Student: The target is a DUF4194 domain-containing protein from Actinomycetes, with this sequence: MTESTTADVAPDEHGGLWRGDAGELPDRTRRVLLRLVRGPYLSGAREAQLWAVLLTDEAVLRSRLADLFLELVIDRDNEFAFVRNAPSEDAPKAVRSEALTFLDTAMLLVLRQTLLSEEGRGRVIVGQAEVFEQLAVFRTPDRDEKDFASRVNSSWNKMQNKLRVLHAVGDDRAEISPVLRLLVDADQIRAITSEYHRIAREGGGESAAPSTDAEDDTE

The starting minibinder is: DEDEEDEAIKQAMRKIFAEKARKRIRRDFPHFSDSRVKRIVRRILRKLFGPDGPNLEKLLLFRAFLLNN

Backbone model:
């Protein structure tokens, strides 16, 4: 429900939502802007009214987010949108990323690989036990299995509650959000492939630097 | 405690990625010497597991490239 307190003062038809309001955007557009900044993402399937305003006001939303050093990412086919810090190394960071452990990162890799391997399926549902089994390869033999299992459970809960890339469907099962497809696209794969070939070419002639082999660290 | 456990997981991931990177480089460049393969793997791992900590985009991109073909 959109409520507008209209002031009949000249040129800013969208200002004056409160006394002293210098804003220029309509109430509904400001709500989309705020939702994007709060994150982690906007889902067209789950938040259809905000999504419709996003599509209508895309240009002005991009402009305002850029004033905050934020880039808007929209996937129209899957109906997801989110913001991320501008790609410039000199720009300050406007949003804090969720702190990820290496286990969190490994879980995201497993979930994304599962999502991509289920080509053509509708909802992709995974059990916590299945994910735990795939992550067990990262447990060293000398570590307590109970401690590892506790860390996996904590990471699973972070995927649901903080990152919202899992949506619970009961019985320790969850739907993998399609938003995970947005993390790697064809342009990024081409960039990685180019970088891999660059590293391979330069590996033998790396900056004509001394080729004195350092002893391998015990890693 | 949690930092020490995460470091152990980091080292396990590093070992696994190193093995897979070595195998991929030997497949793609079968005439590279062992020393050259070692240097390339070390350089890749420093980009992935360096002091900046995990970067989800880097790790997902690298794994997608090395592990999916």
């Amino acid at each position: 429900m959109t409520e507008s307190t209209t002031a009949d003062v000249a040129p800013d038809e969208h200002g004056g939502l409160w006394r002293g309001d210098a804003g220029e955007l309509p109430d509904r557009t400001r709500r989309v802007l705020l939702r994007l900044v709060r994150g982690p993402y906007l889902s067209g399937a789950r938040e259809a009214q905000l999504w419709a305003v996003l599509l209508t006001d895309e240009a002005v939303l991009r402009s305002r987010l850029a004033d905050l050093f934020l880039e808007l990412v929209i996937d129209r086919d899957n109906e997801f949108a989110f913001v991320r810090n501008a790609p410039s190394e000199d720009a300050p960071k406007a949003v804090r990323s969720e702190a990820l452990t290496f286990l969190d990162t490994a879980m995201l890799l497993v979930l994304r690989q599962t999502l991509l391997s289920e080509e053509g399926r509708g909802r992709v549902i995974v059990g916590q036990a299945e994910v735990f089994e795939q992550l067990a390869v990262f447990r060293t033999p000398d570590r307590d299995e109970k401690d590892f299992a506790s860390r996996v459970n904590s990471s699973w809960n972070k995927m649901q509650n903080k990152l919202r890339v899992l949506h619970a469907v009961g019985d320790d099962r969850a739907e993998i959000s399609p938003v995970l497809r947005l993390l790697v696209d064809a342009d990024q794969i081409r960039a990685i492939t180019s970088e891999y070939h660059r590293i391979a070419r330069e590996g033998g002639g790396e900056s004509a630097a001394p080729s004195t082999d350092a002893e391998d660290d015990t890693e | 405690d949690e930092d020490e456990e995460d470091e152990a997981i980091k080292q396990a991931m590093r070992k696994i990625f190193a093995e897979k990177a070595r195998k991929r480089i030997r497949r793609d460049f079968p005439h590279f010497s062992d020393s050259r393969v070692k240097r390339i793997v070390r350089r890749i791992l420093r980009k992935l597991f360096g002091p900046d900590g995990p970067n989800l985009e880097k790790l997902l991109l690298f794994r997608a490239f090395l592990l999916n073909n």

Every structure and binding outcome we discuss is a computed prediction, not a measurement.

What does F49Y, in the binder's second helix, do?

Tutor: It is predicted to diminish binding. The swap adds a hydroxyl to an aromatic ring, making its tip more polar. Neither the start nor this candidate can be placed reliably on the target, so contacts cannot explain the result.

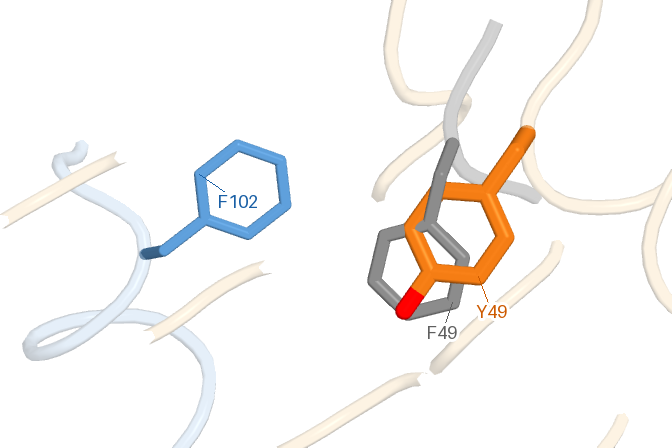
F49Y is shown near target Phe102, with the old side chain in gray, the new one in orange and the target in blue. Dashes in these pictures mark polar contacts in a single prediction; the discussion ignores those that don't recur across predictions.

Student: What about E2K and F32W in the binder's loops, together with L59S in its third helix?

Tutor: Predicted binding diminishes relative to the start. The swaps reverse a charge, enlarge a ring and replace a hydrophobic side chain with a small polar one. The pose remains uncertain, and no single swap can take the blame.

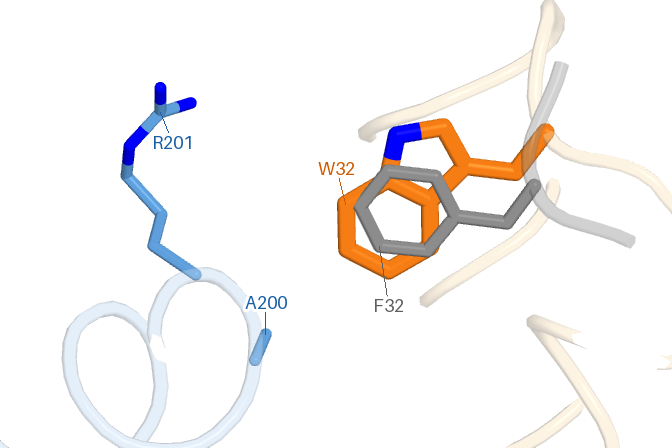
F32W is shown with target Ala200 and Arg201.

Student: And E4D, in the first helix?

Tutor: Predicted binding is about the same, so the swap is not kept. Aspartate retains the negative charge on a shorter side chain, and the binder still has no dependable placement.

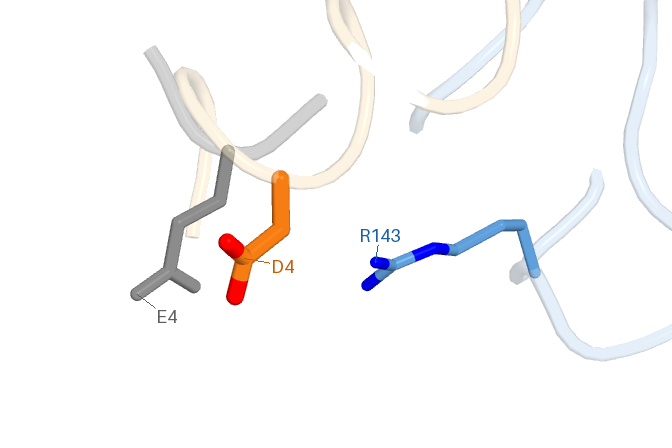
E4D is shown with target Arg143.

Student: How does the candidate with D6N and R14Y in the first helix and E57R in the third fare?

Tutor: That combination is predicted to diminish binding. Two charged side chains become neutral and another changes sign. Without a trustworthy pose, I cannot say which matters.

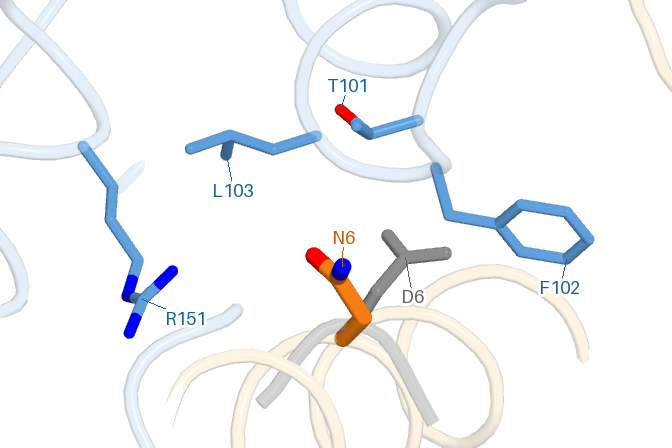
D6N is shown with target Thr101, Phe102, Leu103 and Arg151.

Student: Suppose F32W comes with F17A in the first helix and F65S in the third.

Tutor: This set is also expected to diminish binding. Removing two aromatic rings from the helices could cost hydrophobic packing within the binder or against the target, but there is no settled pose to support that inference. F32W has only appeared alongside other swaps, so its own effect is unknown.

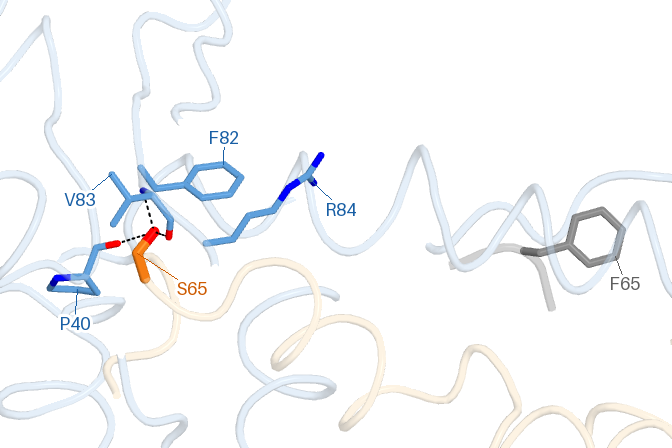
F65S is shown with target Pro40, Phe82, Val83 and Arg84, with the old binder laid onto the new pose.

Student: What happens with R14E alone?

Tutor: Predicted binding hardly moves. The swap reverses a charge in the first helix, and the new Glu14 finds no lasting partner on the target, which fits the neutral outcome. The start remains the running best.

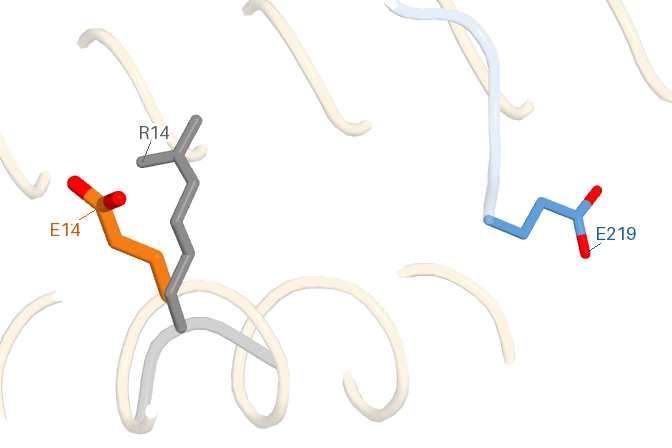
R14E is shown with target Glu219.

Student: What about R36D in the second helix, with E57Y and F65V in the third?

Tutor: Together they diminish predicted binding. Aspartate and valine generally suit helices less well than the residues they replace, which might contribute. The binder's position is unresolved before and after, so the interface offers no explanation.

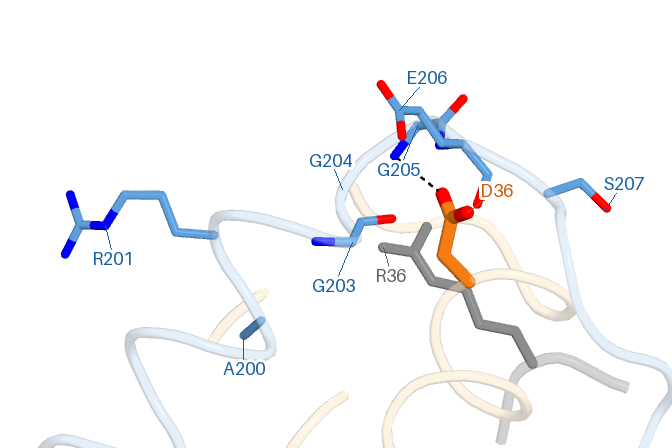
R36D is shown with target residues including Ala200, Arg201, Gly203 and Gly204.

Student: What does E5L do, near the beginning of the first helix?

Tutor: It leaves predicted binding roughly level. The original glutamate has no reliable contacts to compare, while Leu5 rests against target Arg143, Phe148 and Arg151. Leucine can pack on an aromatic ring and the hydrocarbon stems of arginines, but here that brings no clear advantage, and the swap is dropped.

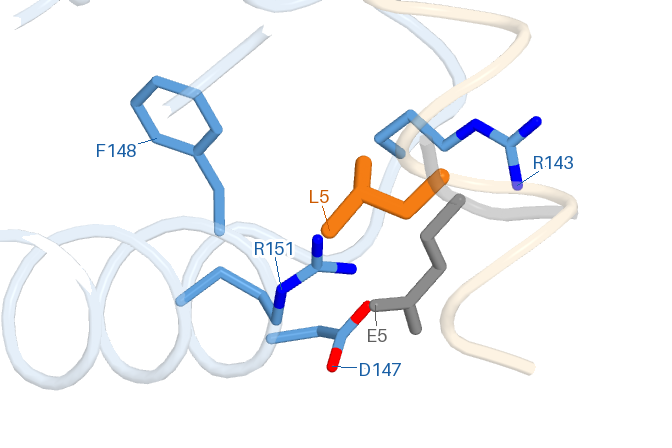
E5L is shown with target Arg143, Asp147, Phe148 and Arg151.

Student: And L61K, in the third helix?

Tutor: Lysine there is predicted to diminish binding. Putting a charge in place of leucine would be costly if the position were buried, though that is only a possibility, since neither design docks in a well-defined way.

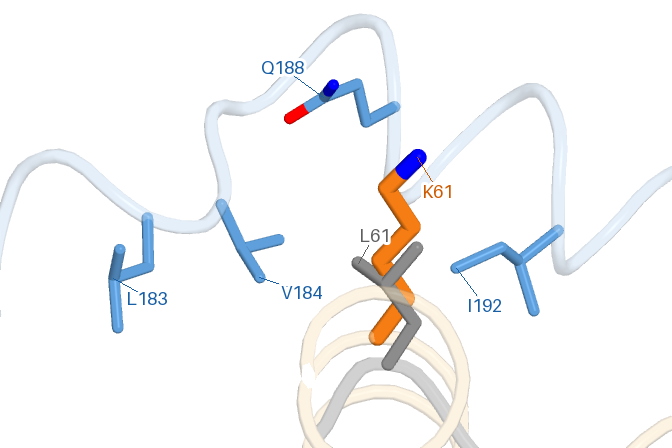
L61K is shown with target Leu183, Val184, Gln188 and Ile192.

Student: How about R63Y, in the same helix?

Tutor: It is predicted to boost binding, and this candidate becomes the running best. Where the start has no reliable placement, the binder now has a defined one, with Tyr63 lying against target Leu109. An aromatic ring plausibly suits that hydrophobic helix surface better than a charged arginine does.

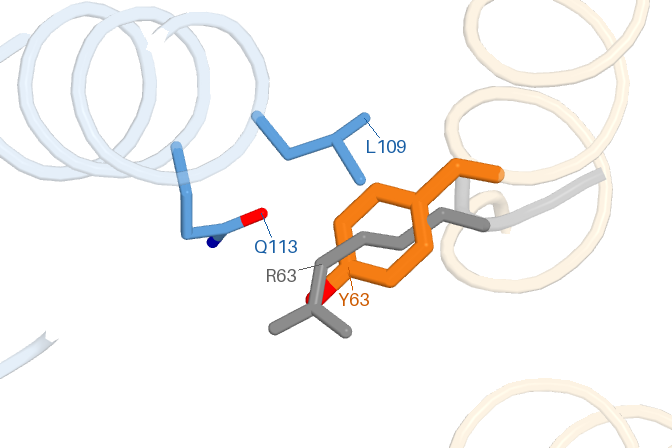
R63Y is shown with target Leu109 and Gln113.

Student: With Tyr63 carried forward, what does the nearby swap L60M do?

Tutor: Predicted binding is essentially unchanged. Binder Leu60 touches target Leu109, and the longer, more flexible methionine reaches Leu108 and Leu183 as well. Elsewhere, binder Phe32 gains contact with target Ala200. Leucine seems already adequate for this hydrophobic patch, and it stays.

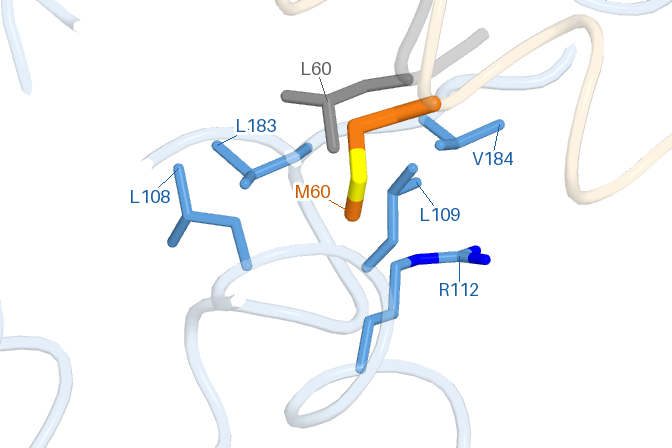
L60M is shown with target Leu108, Leu109, Arg112, Leu183 and Val184.

Student: What about K38R, in the second helix?

Tutor: It makes no appreciable difference to predicted binding. Binder Lys38 only grazes target Ala214, and arginine holds no consistent contact. Keeping the same charge at the fringe of the interface probably changes little, and the running best stands.

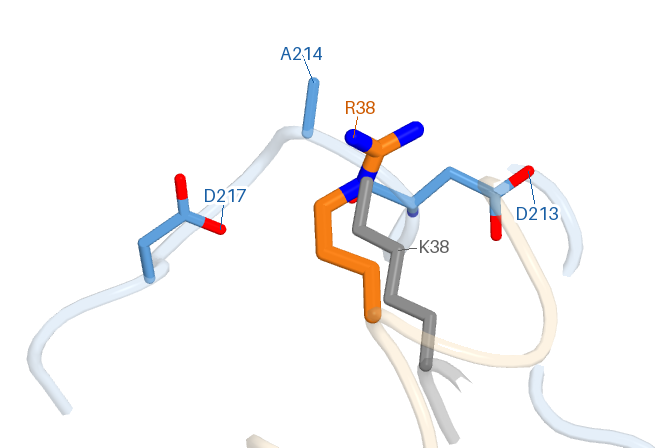
K38R is shown with target Asp213, Ala214 and Asp217.

Student: And F29Y, in the loop after the first helix?

Tutor: This swap boosts predicted binding and joins R63Y in the running best. Binder Phe29 sits against target Tyr196 and Ala200. Tyrosine keeps those contacts and adds both packing and a hydrogen bond with target His197. The likely benefit is that the ring is preserved while a polar group gains a partner, apparently outweighing the loss of contact between binder Phe17 and target Leu109.

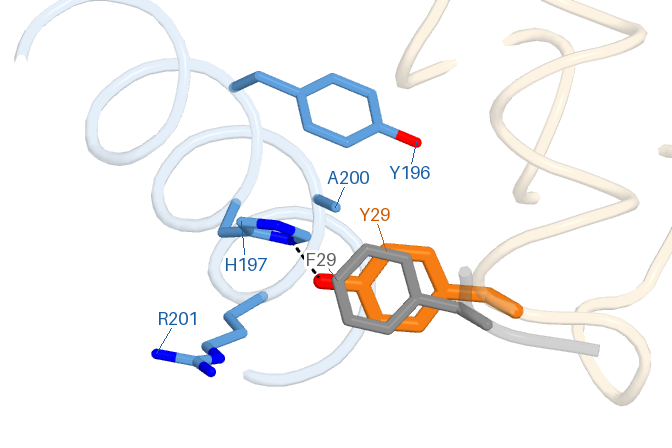
F29Y is shown with target Tyr196, His197, Ala200 and Arg201.

Student: Returning to binder position 61, what does L61A do?

Tutor: Alanine is predicted to boost binding, so it is carried forward. Leu61 touches target Val184, Gln188 and Ile192, whereas Ala61 retains only Gln188. Its neighbours lose packing too: binder Leu56 with target Phe102, Leu60 with target Thr105, and Ala64 with target Val184.

The gains lie elsewhere. Binder Phe17 returns to target Leu109, binder Phe32 meets target Ala200, and binder Arg36 hydrogen-bonds to that alanine's backbone. A smaller side chain may let the whole binder settle differently. That would also fit the predicted setback with the long, charged lysine, although that swap is made in the starting design.

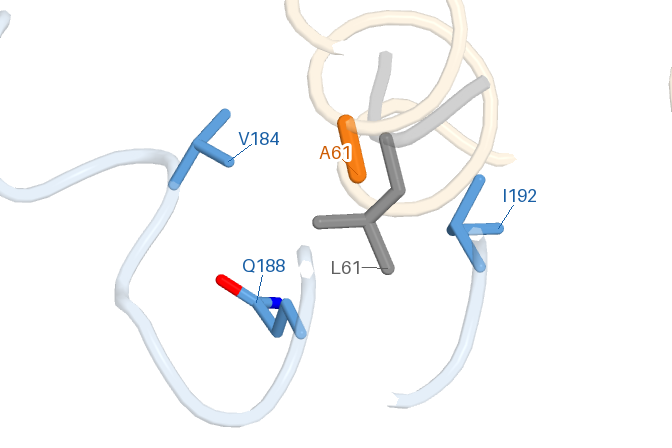
L61A is shown with target Val184, Gln188 and Ile192.

Student: What comes of combining the loop swaps E2Y, F32Y and G53K?

Tutor: They are predicted to boost binding, and all three enter the running best. Binder Glu2 brushes target Arg151, while Tyr2 has no stable contact. Position 53 only skims target Phe102, as either glycine or lysine. At position 32, packing against target Ala200 gives way to a hydrogen bond with its backbone, an interaction that tyrosine's hydroxyl is suited to make.

Binder Pro54 also gains contact with target Leu100. Meanwhile, binder Arg36 and Arg39 lose their hydrogen bonds to the backbones of target Ala200 and Gly203, respectively, and binder Lys47 stops packing against target Glu195. Tyr32 is a tempting explanation, but no candidate isolates it, so the credit belongs to the set.

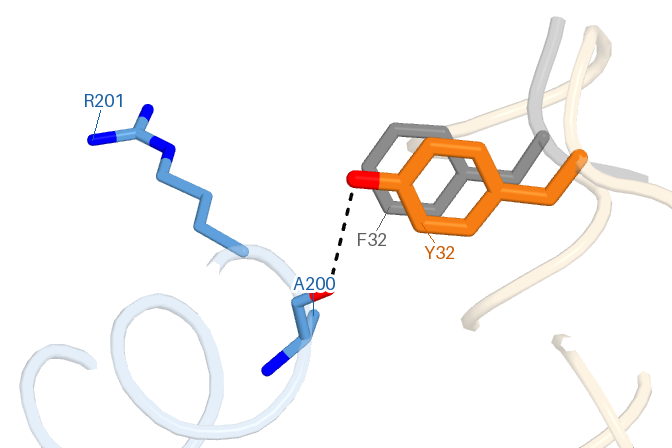
F32Y is shown with target Ala200 and Arg201.

Student: What does K38R do in this background?

Tutor: Once again, predicted binding holds about steady. Neither lysine nor arginine keeps in touch with the target, so the interface probably has little reason to favor either. Lys38 stays.

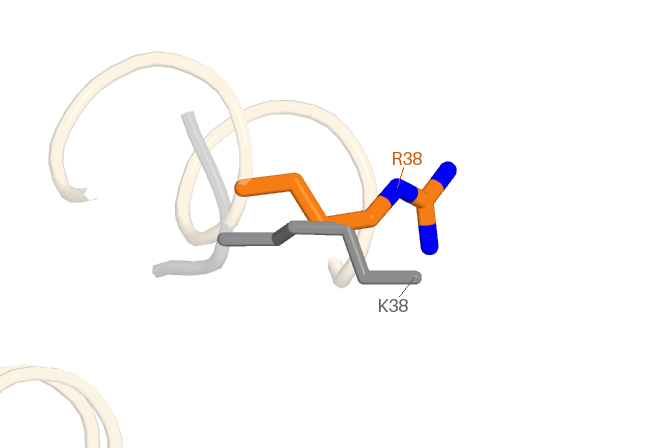
K38R is shown with no target residue close enough to be drawn.

Student: Which design comes out best overall?

Tutor: The one carrying E2Y, F29Y, F32Y, G53K, L61A and R63Y. It is predicted to bind far better than the start, and its interface is modelled with confidence. Its sequence is: DYDEEDEAIKQAMRKIFAEKARKRIRRDYPHYSDSRVKRIVRRILRKLFGPDKPNLEKLLAFYAFLLNN

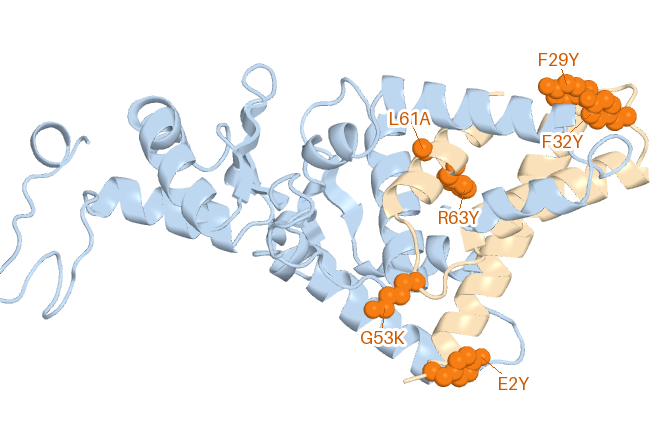
The whole final complex is shown with the target in pale blue, the binder in pale orange and the side chains that differ from the start as orange spheres.

Student: So what does this target want from a binder?

Tutor: The predictions favor hydrophobic coverage of two helical surfaces, with polar partners around the edges. On the first, binder Tyr63, Phe17 and Leu60 gather around target Leu109, while binder Ile9, Met13, Phe49 and Pro54 cover target Phe102. Nearby, binder Ala12, Met13 and Ile16 lie against target Phe138.

On the second, binder Phe62 and Phe65 meet target Ile192 and Tyr196, and binder Ile25, Ile40 and Ile44 extend that coverage across target Tyr196, Ile199 and Ala200. Rings that can also hydrogen-bond suit the end of this patch: binder Tyr29 bonds to target His197, and binder Tyr32 to the backbone of target Ala200.

Charged side chains complete the modelled interface. Binder Asp3 forms a salt bridge with target Arg151, Glu4 and Glu5 with target Arg143, and Lys47 with target Glu195.

The clearest predicted preferences, each from a single swap, are tyrosine at binder positions 63 and 29 and a small side chain at 61, where alanine touches target Ile192 in the final design. The predictions disfavor lysine at 61 and tyrosine at 49, at least in the starting design, and suggest caution about removing the hydrophobic side chains at 17, 59 and 65, though those change only in combinations. They also give no reason to add contacts for their own sake: methionine at 60 touches more of the target for no clear gain, while alanine at 61 touches less and is favored.